# Designing a minibinder for a bacterial bifunctional nuclease family protein

The target is a bacterial protein of the bifunctional nuclease family, possibly a single domain of it. The site spans strands bearing I21, W30 and W34, a loop containing P13 and V14, and a helical stretch where V134 and I141 lie among charged residues.

Target sequence: MIRVKVSGVAIDPVTKGFVVILKDEAGKRWLPIWIGPYEAKMISLALEKIKPIRPLPHDLIKNILDSIGVIITRIVICNIKQNTYFASIRLKSDHVEKEIDARPSDAIALALRINAPIYVTEDVLNKASTDKIVLEDEKEIKLAKLREKMQKAVEAENYEEAAKLRDQIRSLEKKK

The binder has 63 residues, arranged as an opening loop and two helices.

Starting binder: SWRKLFFGLGLEEAFSIFLFIFRQFLRRYLKAKKSGKLTKEYREMYEMYSRIFEKFEELRRNQ

Structure prediction before any mutation:
């Protein structure tokens, strides 16, 4: 298992979808997990250490566990099936230990409030981390933008501009 | 501004995450275009992502 930190929460500026970003403490791998707006708010409040006037559900769960002497020792993002992530929360009480299935968003929200360590399995990181794709993503996006411009130039019968864009595409495709 | 969209992140981290988001959209966009099912909404979204990409490029140059 690899220990991670919550680096932040991002909003897709077009769809307004929310992503929580987990970063490998030892390396440079990061894991984006799409979450809902309420889940993003719960995580953001914990990251900013903002305490609402009334306890919200994750605060209430923490208070309930505290009141009965139950400790969260860790959480693990342990599986991905068909783009759905699974988490496990480890509870400890005197002589009893249990694993509780949870959404990653809820497990993270609790871990941040309780200061429990967050882990990701190697299998999940190998399937879903994006550390080496960043430069390829930028190049792929630049190529797609040039191809869209070239198509528009052809549709407008601006064949000089289209040829210029074709040459730029070829140059970028061969750049190391 | 971009800081409200990428809470707790620096500019380079925000750009990397935006590239991930845009590439995921771009895959769907290109699939729809190839199959002849490209909607007006998808074209408008592409233009929005493209403008935001250009704004990031400008911000990164001015660092």
């Amino acid at each position: 298992m690899i220990r991670v930190k919550v680096s932040g929460v991002a909003i897709d500026p077009v769809t307004k979808g929310f992503v929580v970003i987990l970063k490998d403490e030892a390396g440079k791998r990061w894991l984006p997990i799409w979450i809902g707006p309420y889940e993003a708010k719960m995580i953001s409040l914990a990251l900013e250490k903002i305490k609402p006037i009334r306890p919200l559900p994750h605060d209430l769960i923490k208070n309930i566990l505290d009141s009965i002497g139950v400790i969260i020792t860790r959480i693990v993002i342990c599986n991905i099936k068909q783009n759905t992530y699974f988490a496990s929360i480890r509870l400890k009480s005197d002589h009893v230990e249990k694993e509780i299935d949870a959404r990653p968003s809820d497990a993270i929200a609790l871990a941040l409030r309780i200061n429990a360590p967050i882990y990701v399995t190697e299998d999940v990181l190998n399937k879903a981390s994006t550390d080496k794709i960043v430069l390829e993503d930028e190049k792929e996006i630049k190529l797609a933008k040039l191809r869209e411009k070239m198509q528009k130039a052809v549709e407008a019968e601006n064949y000089e501009e289209a040829a210029k864009l074709r040459d730029q595409i070829r140059s970028l495709e061969k750049k190391k | 501004s971009w800081r409200k969209l990428f809470f707790g992140l620096g500019l380079e981290e925000a750009f990397s995450i935006f590239l991930f988001i845009f590439r995921q959209f771009l895959r769907r966009y290109l699939k729809a275009k190839k199959s002849g099912k490209l909607t007006k909404e998808y074209r408008e979204m592409y233009e929005m992502y493209s403008r935001i990409f250009e704004k990031f490029e400008e911000l990164r140059r001015n660092q």

Every structure and binding verdict here comes from computation, not from experiments. Each round mutates the current lead, the best design so far, and is compared with it. Mutations always refer to the binder.

## Along the target's charged helix

Q: In helix 2, E54 forms a salt bridge with target K145, and R60 with target E138. What do E54D and R60I do?

A: Computed binding goes up, and both are kept. The shorter D54 holds its bridge, I60 has no steady partner, and binder E57 gains a bridge to target K142. The charges may pair better this way, though neither mutation is tested alone.

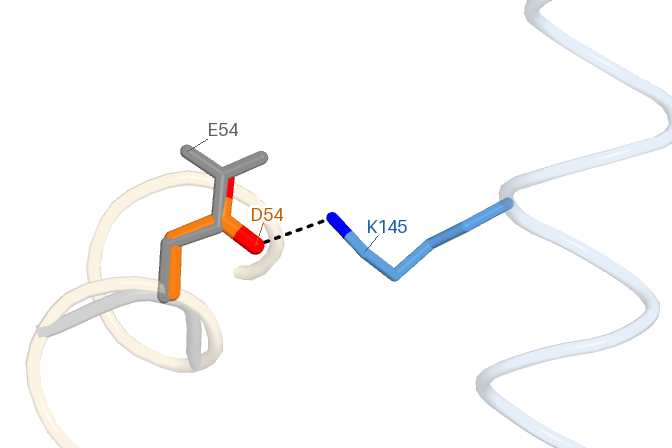
E54D beside target K145, with the old side chain gray, the new one orange and the target blue. Only one of the repeated predictions is pictured each time, with dashes for its possible hydrogen bonds; the text goes by what most predictions agree on, which may be fewer bonds.

Q: In helix 1, Y29 hydrogen-bonds to target E148, while K33 pairs with target E148 and Q151. How do Y29K and K33R fare?

A: The predicted effect is strongly negative, so both are dropped. The variant cannot be placed reliably on the target, leaving its contacts and the cause unknown.

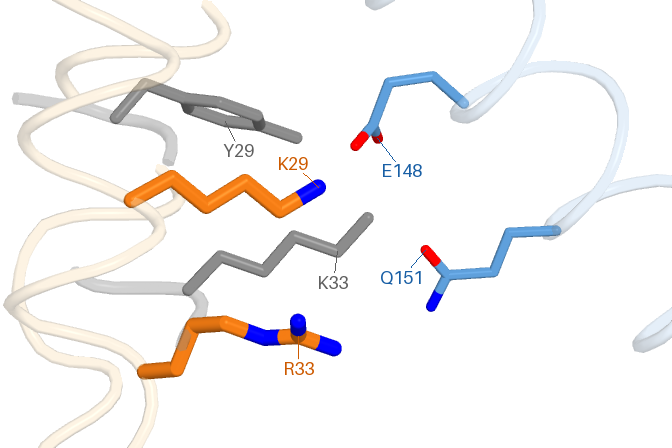
Y29K and K33R overlaid on the earlier design's pose, near target E148 and Q151.

Q: K33 has those same partners, and Y49 in helix 2 hydrogen-bonds to target D12 and rests against target V14. What about K33H with Y49L?

A: Computed binding goes down sharply, and the current lead stands. H33 only grazes target Q151, while L49 touches target P13 and V14. Losing polar links to two acidic residues may explain the drop, but the blame cannot be divided.

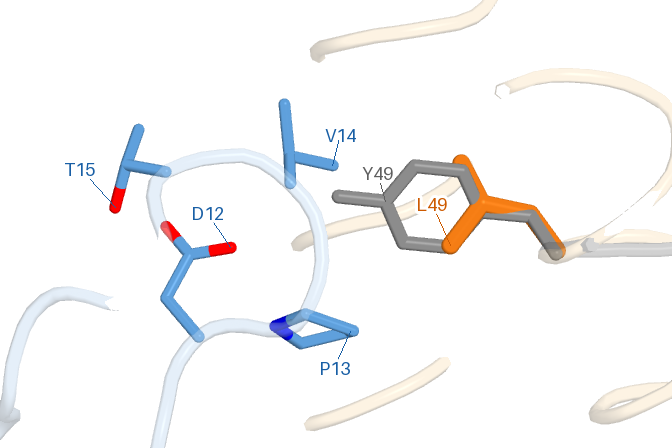
Y49L beside target D12, P13, V14 and T15.

## Where the opening loop and helix 1 meet the target

Q: R3 in the loop has no steady contact, and S16 in helix 1 grazes target W30 and V134. What follows from R3S and S16P?

A: The pair is predicted to be harmful and is discarded. S3 remains unengaged, and P16 sits more snugly against both target residues. Proline might strain the helix, but the contacts do not explain the loss.

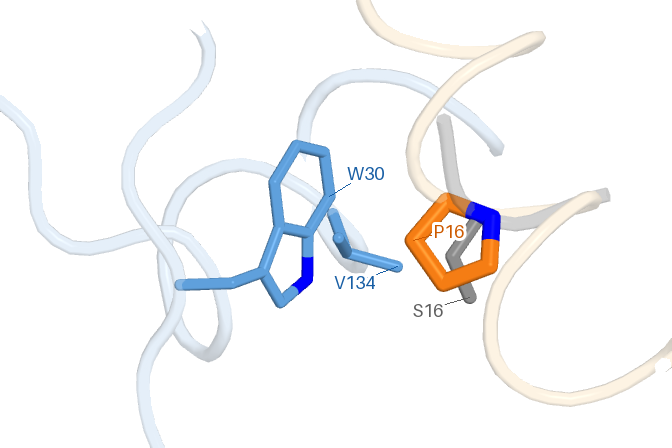
S16P beside target W30 and V134.

Q: Loop residue F7 shares a backbone hydrogen bond with target V9, and R23 in helix 1 forms salt bridges with target D137 and E140. How do F7Y and R23Q compare?

A: The predicted effect is neutral, and neither is adopted. Y7 keeps the backbone bond and touches target E48. Q23 meets target D137 and hydrogen-bonds to E140, suggesting that a positive charge is dispensable here.

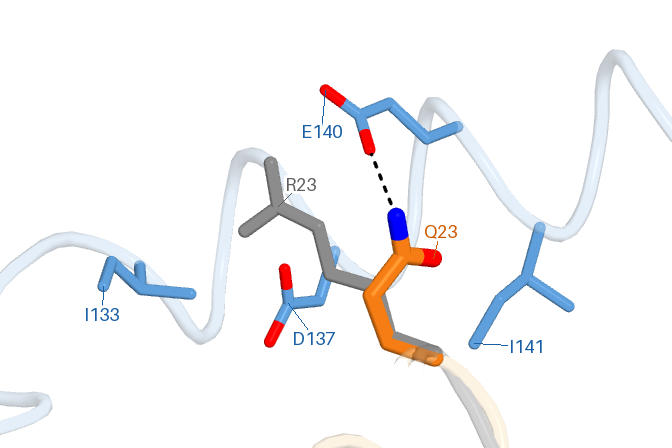
R23Q among target I133, D137, E140 and I141.

Q: Loop residue L5 lies against target I11 and P13, with a backbone hydrogen bond to I11. What does L5Y do?

A: It is predicted to be helpful and joins the current lead. Y5 preserves those contacts and also reaches target K16, probably because its ring covers more surface than leucine can.

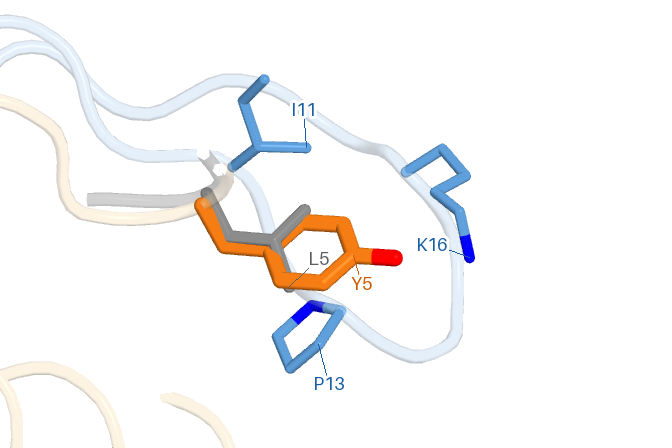
L5Y beside target I11, P13 and K16.

Q: In helix 1, F20 rests on target P32 and W34, while R23 still bridges to target D137 and E140. What happens with F20W and R23G?

A: Computed binding goes up, and both carry forward. W20 adds target V19 and T130, whereas G23 gives up the salt bridges. The larger ring plausibly fills this mostly nonpolar patch better, although glycine's contribution cannot be separated.

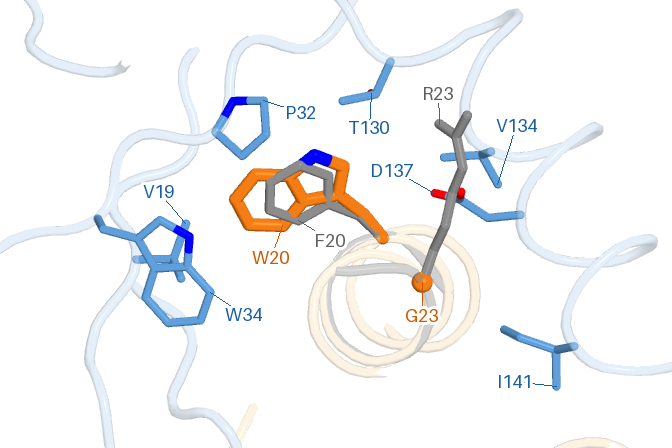
F20W and R23G with target residues including V19, P32, W34, T130 and D137.

Q: S16 now leans on target W30. What is the effect of S16M?

A: It is predicted to be harmless, but brings no gain and is left out. M16 touches target W30 and V134. Binder L9 picks up contact with W30 as binder I17 loses it, so the changes may cancel.

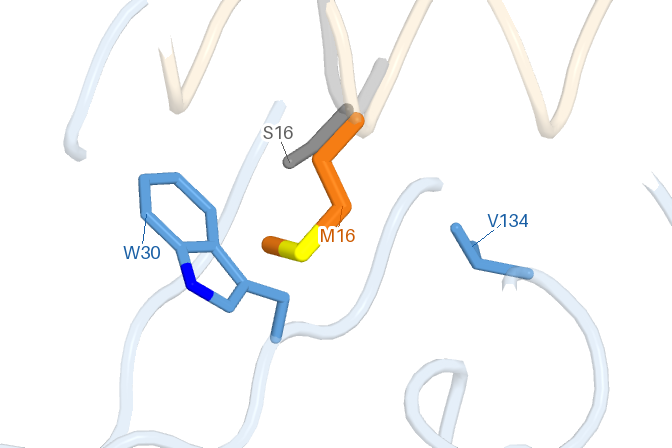
S16M beside target W30 and V134.

Q: Loop residue L9 just brushes target S7, and L19 in helix 1 contacts target V134 and E138. How do L9F and L19V fare?

A: The predicted effect is positive, and both enter the current lead. F9 spreads over target S7, G8, A10 and I21, while binder V19 adds target D137. Binder W20 also reaches target W30. Better coverage of the strands is a likely reason, though either mutation could contribute.

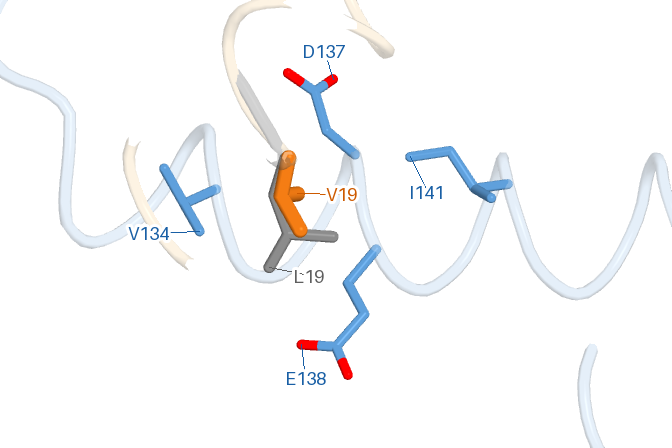
L19V among target V134, D137, E138 and I141.

## Across both binder helices and the loop

Q: Y46 in helix 2 hydrogen-bonds to target E148. What does Y46Q change?

A: Computed binding holds about level, and Y46 stays. Q46 has no lasting target contact, so that hydrogen bond appears to matter little.

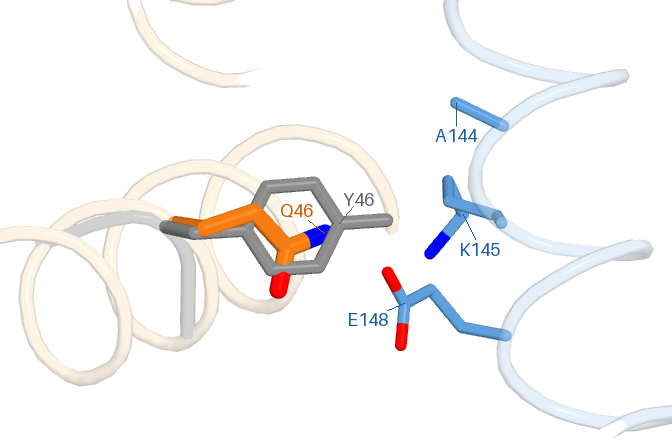
Y46Q near target A144, K145 and E148.

Q: In helix 1, F15 touches target E138, and binder V19 meets target V134, D137 and E138. What about F15M with V19I?

A: The pair is predicted to be harmless and is not retained. M15 only skims target E138, while I19 keeps valine's partners. Both positions seem to tolerate modest nonpolar swaps.

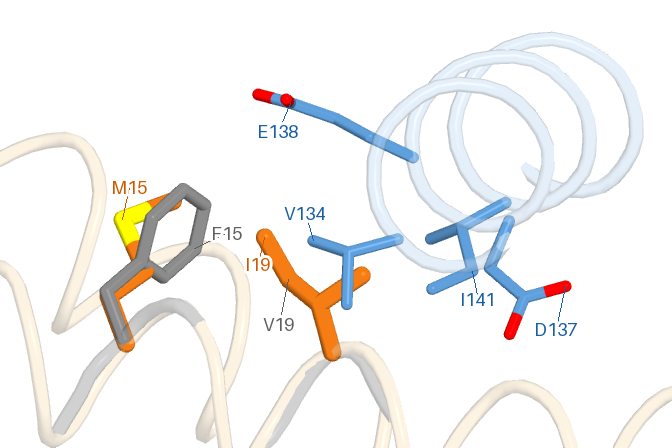
F15M and V19I near target V134, D137, E138 and I141.

Q: Also in helix 1, I17 sits against target I21 and W30, and F22 against target I141. What do I17F and F22R do?

A: They are predicted to be very harmful and are rejected. F17 keeps the same partners, but R22 loses target I141, and binder F9, F15 and V19 shed contacts. Putting a charge at a nonpolar contact may be responsible, as may crowding by F17.

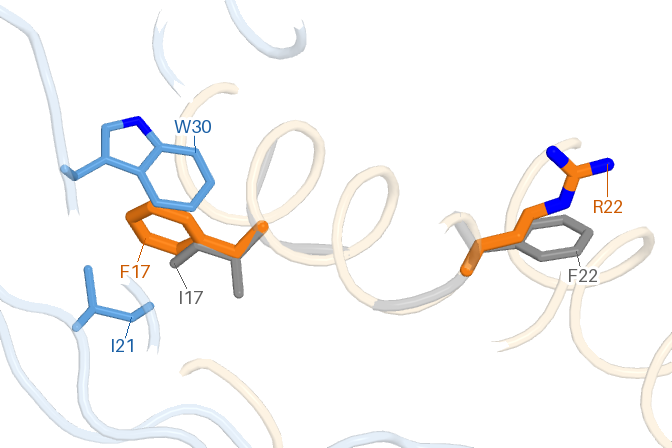
I17F and F22R with target I21 and W30, the old binder overlaid on the new pose.

Q: F7 now lacks a steady partner, and S16 lightly touches target W30 and V134. How do F7P and S16P compare?

A: The predicted effect is neutral, leaving the current lead unchanged. P7 brushes target V9, and P16 keeps serine's faint contacts. Proline at 16 is thus tolerated here, so the earlier loss may reflect R3S or the different surrounding sequence.

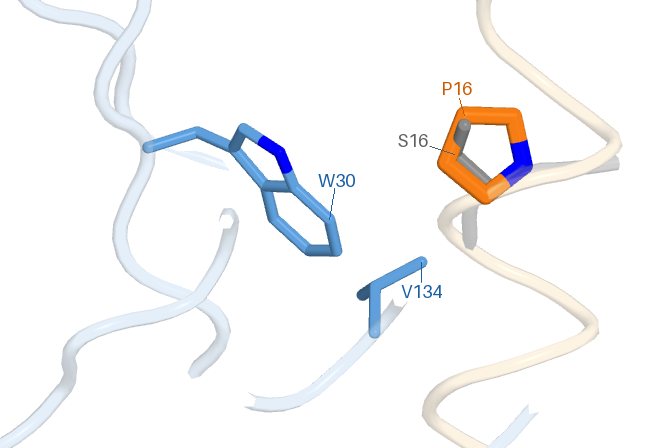
S16P near target W30 and V134.

Q: S16 still grazes target W30 and V134, while L59 in helix 2 has no steady contact. What follows from S16A and L59M?

A: Computed binding hardly moves, and neither is kept. A16 touches as lightly as serine and M59 stays unengaged, suggesting that both positions are peripheral.

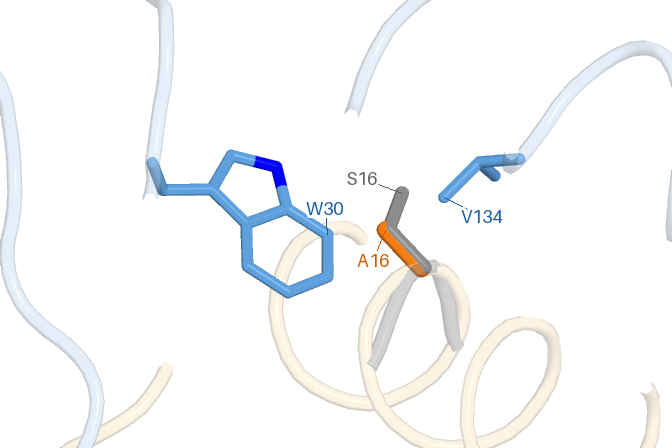
S16A beside target W30 and V134.

Q: R3 has no regular partner, and R27 in helix 1 forms a salt bridge with target D137. What happens with R3K and R27K?

A: The pair is predicted to be harmless but is not carried forward. K3 remains free and K27 scarcely reaches target D137, so this bridge seems expendable.

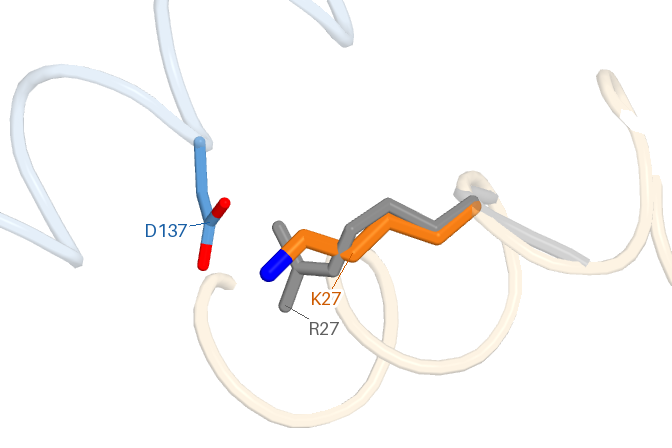
R27K beside target D137.

Q: Y49 lies against target D12 and V14 and hydrogen-bonds to D12. What does Y49F do?

A: Computed binding goes down, so tyrosine stays. F49 touches both residues but loses the hydrogen bond. Since only a hydroxyl is removed, that bond probably matters, which also fits the round containing Y49L.

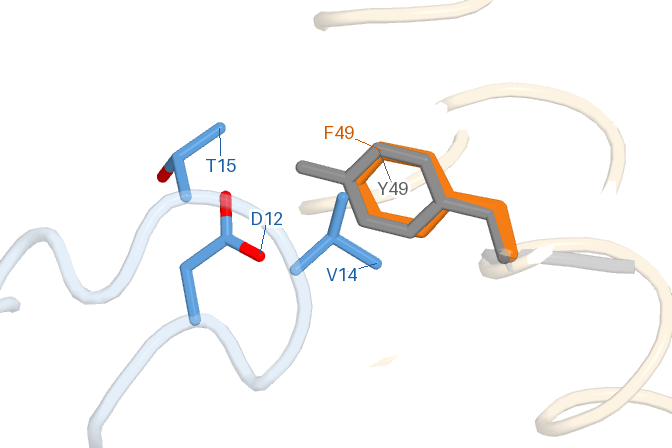
Y49F beside target D12, V14 and T15.

## The whole interface

The best design carries L5Y, L9F, L19V, F20W, R23G, E54D and R60I. Its predicted binding is far better than the starting binder's, and its interface is modelled with confidence.

Final binder: SWRKYFFGFGLEEAFSIFVWIFGQFLRRYLKAKKSGKLTKEYREMYEMYSRIFDKFEELIRNQ

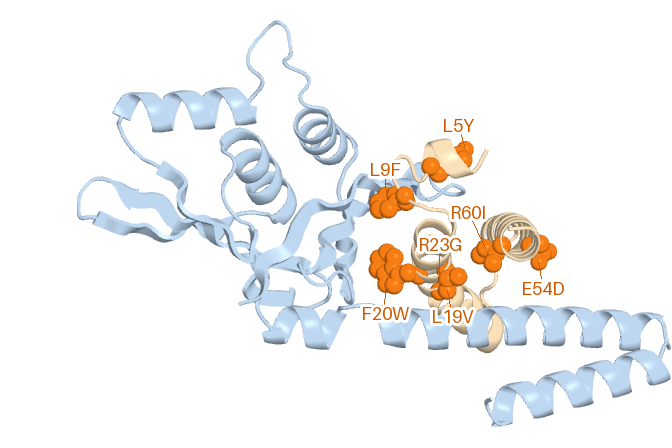
The final complex, with the target pale blue, the binder pale orange and side chains that differ from the start as orange spheres.

The predictions favor aromatic binder residues over the target's strands: Y5, F9 and W20, of which only Y5 is tested alone. At the target's loop, they favor Y49, with its hydroxyl directed at the adjacent target D12. Nonpolar binder residues complete the interface, with I17 on the strands and V19, F22, L26 and F53 along the target's helix, where binder D54 pairs with target K145.

Binder positions 7, 15, 23, 27 and 46 appear more forgiving, and no replacement for S16 brings a predicted gain. The predictions argue against removing the Y49 hydroxyl, combining a bulkier residue at 17 with a charge at 22, or making Y29K and K33R together.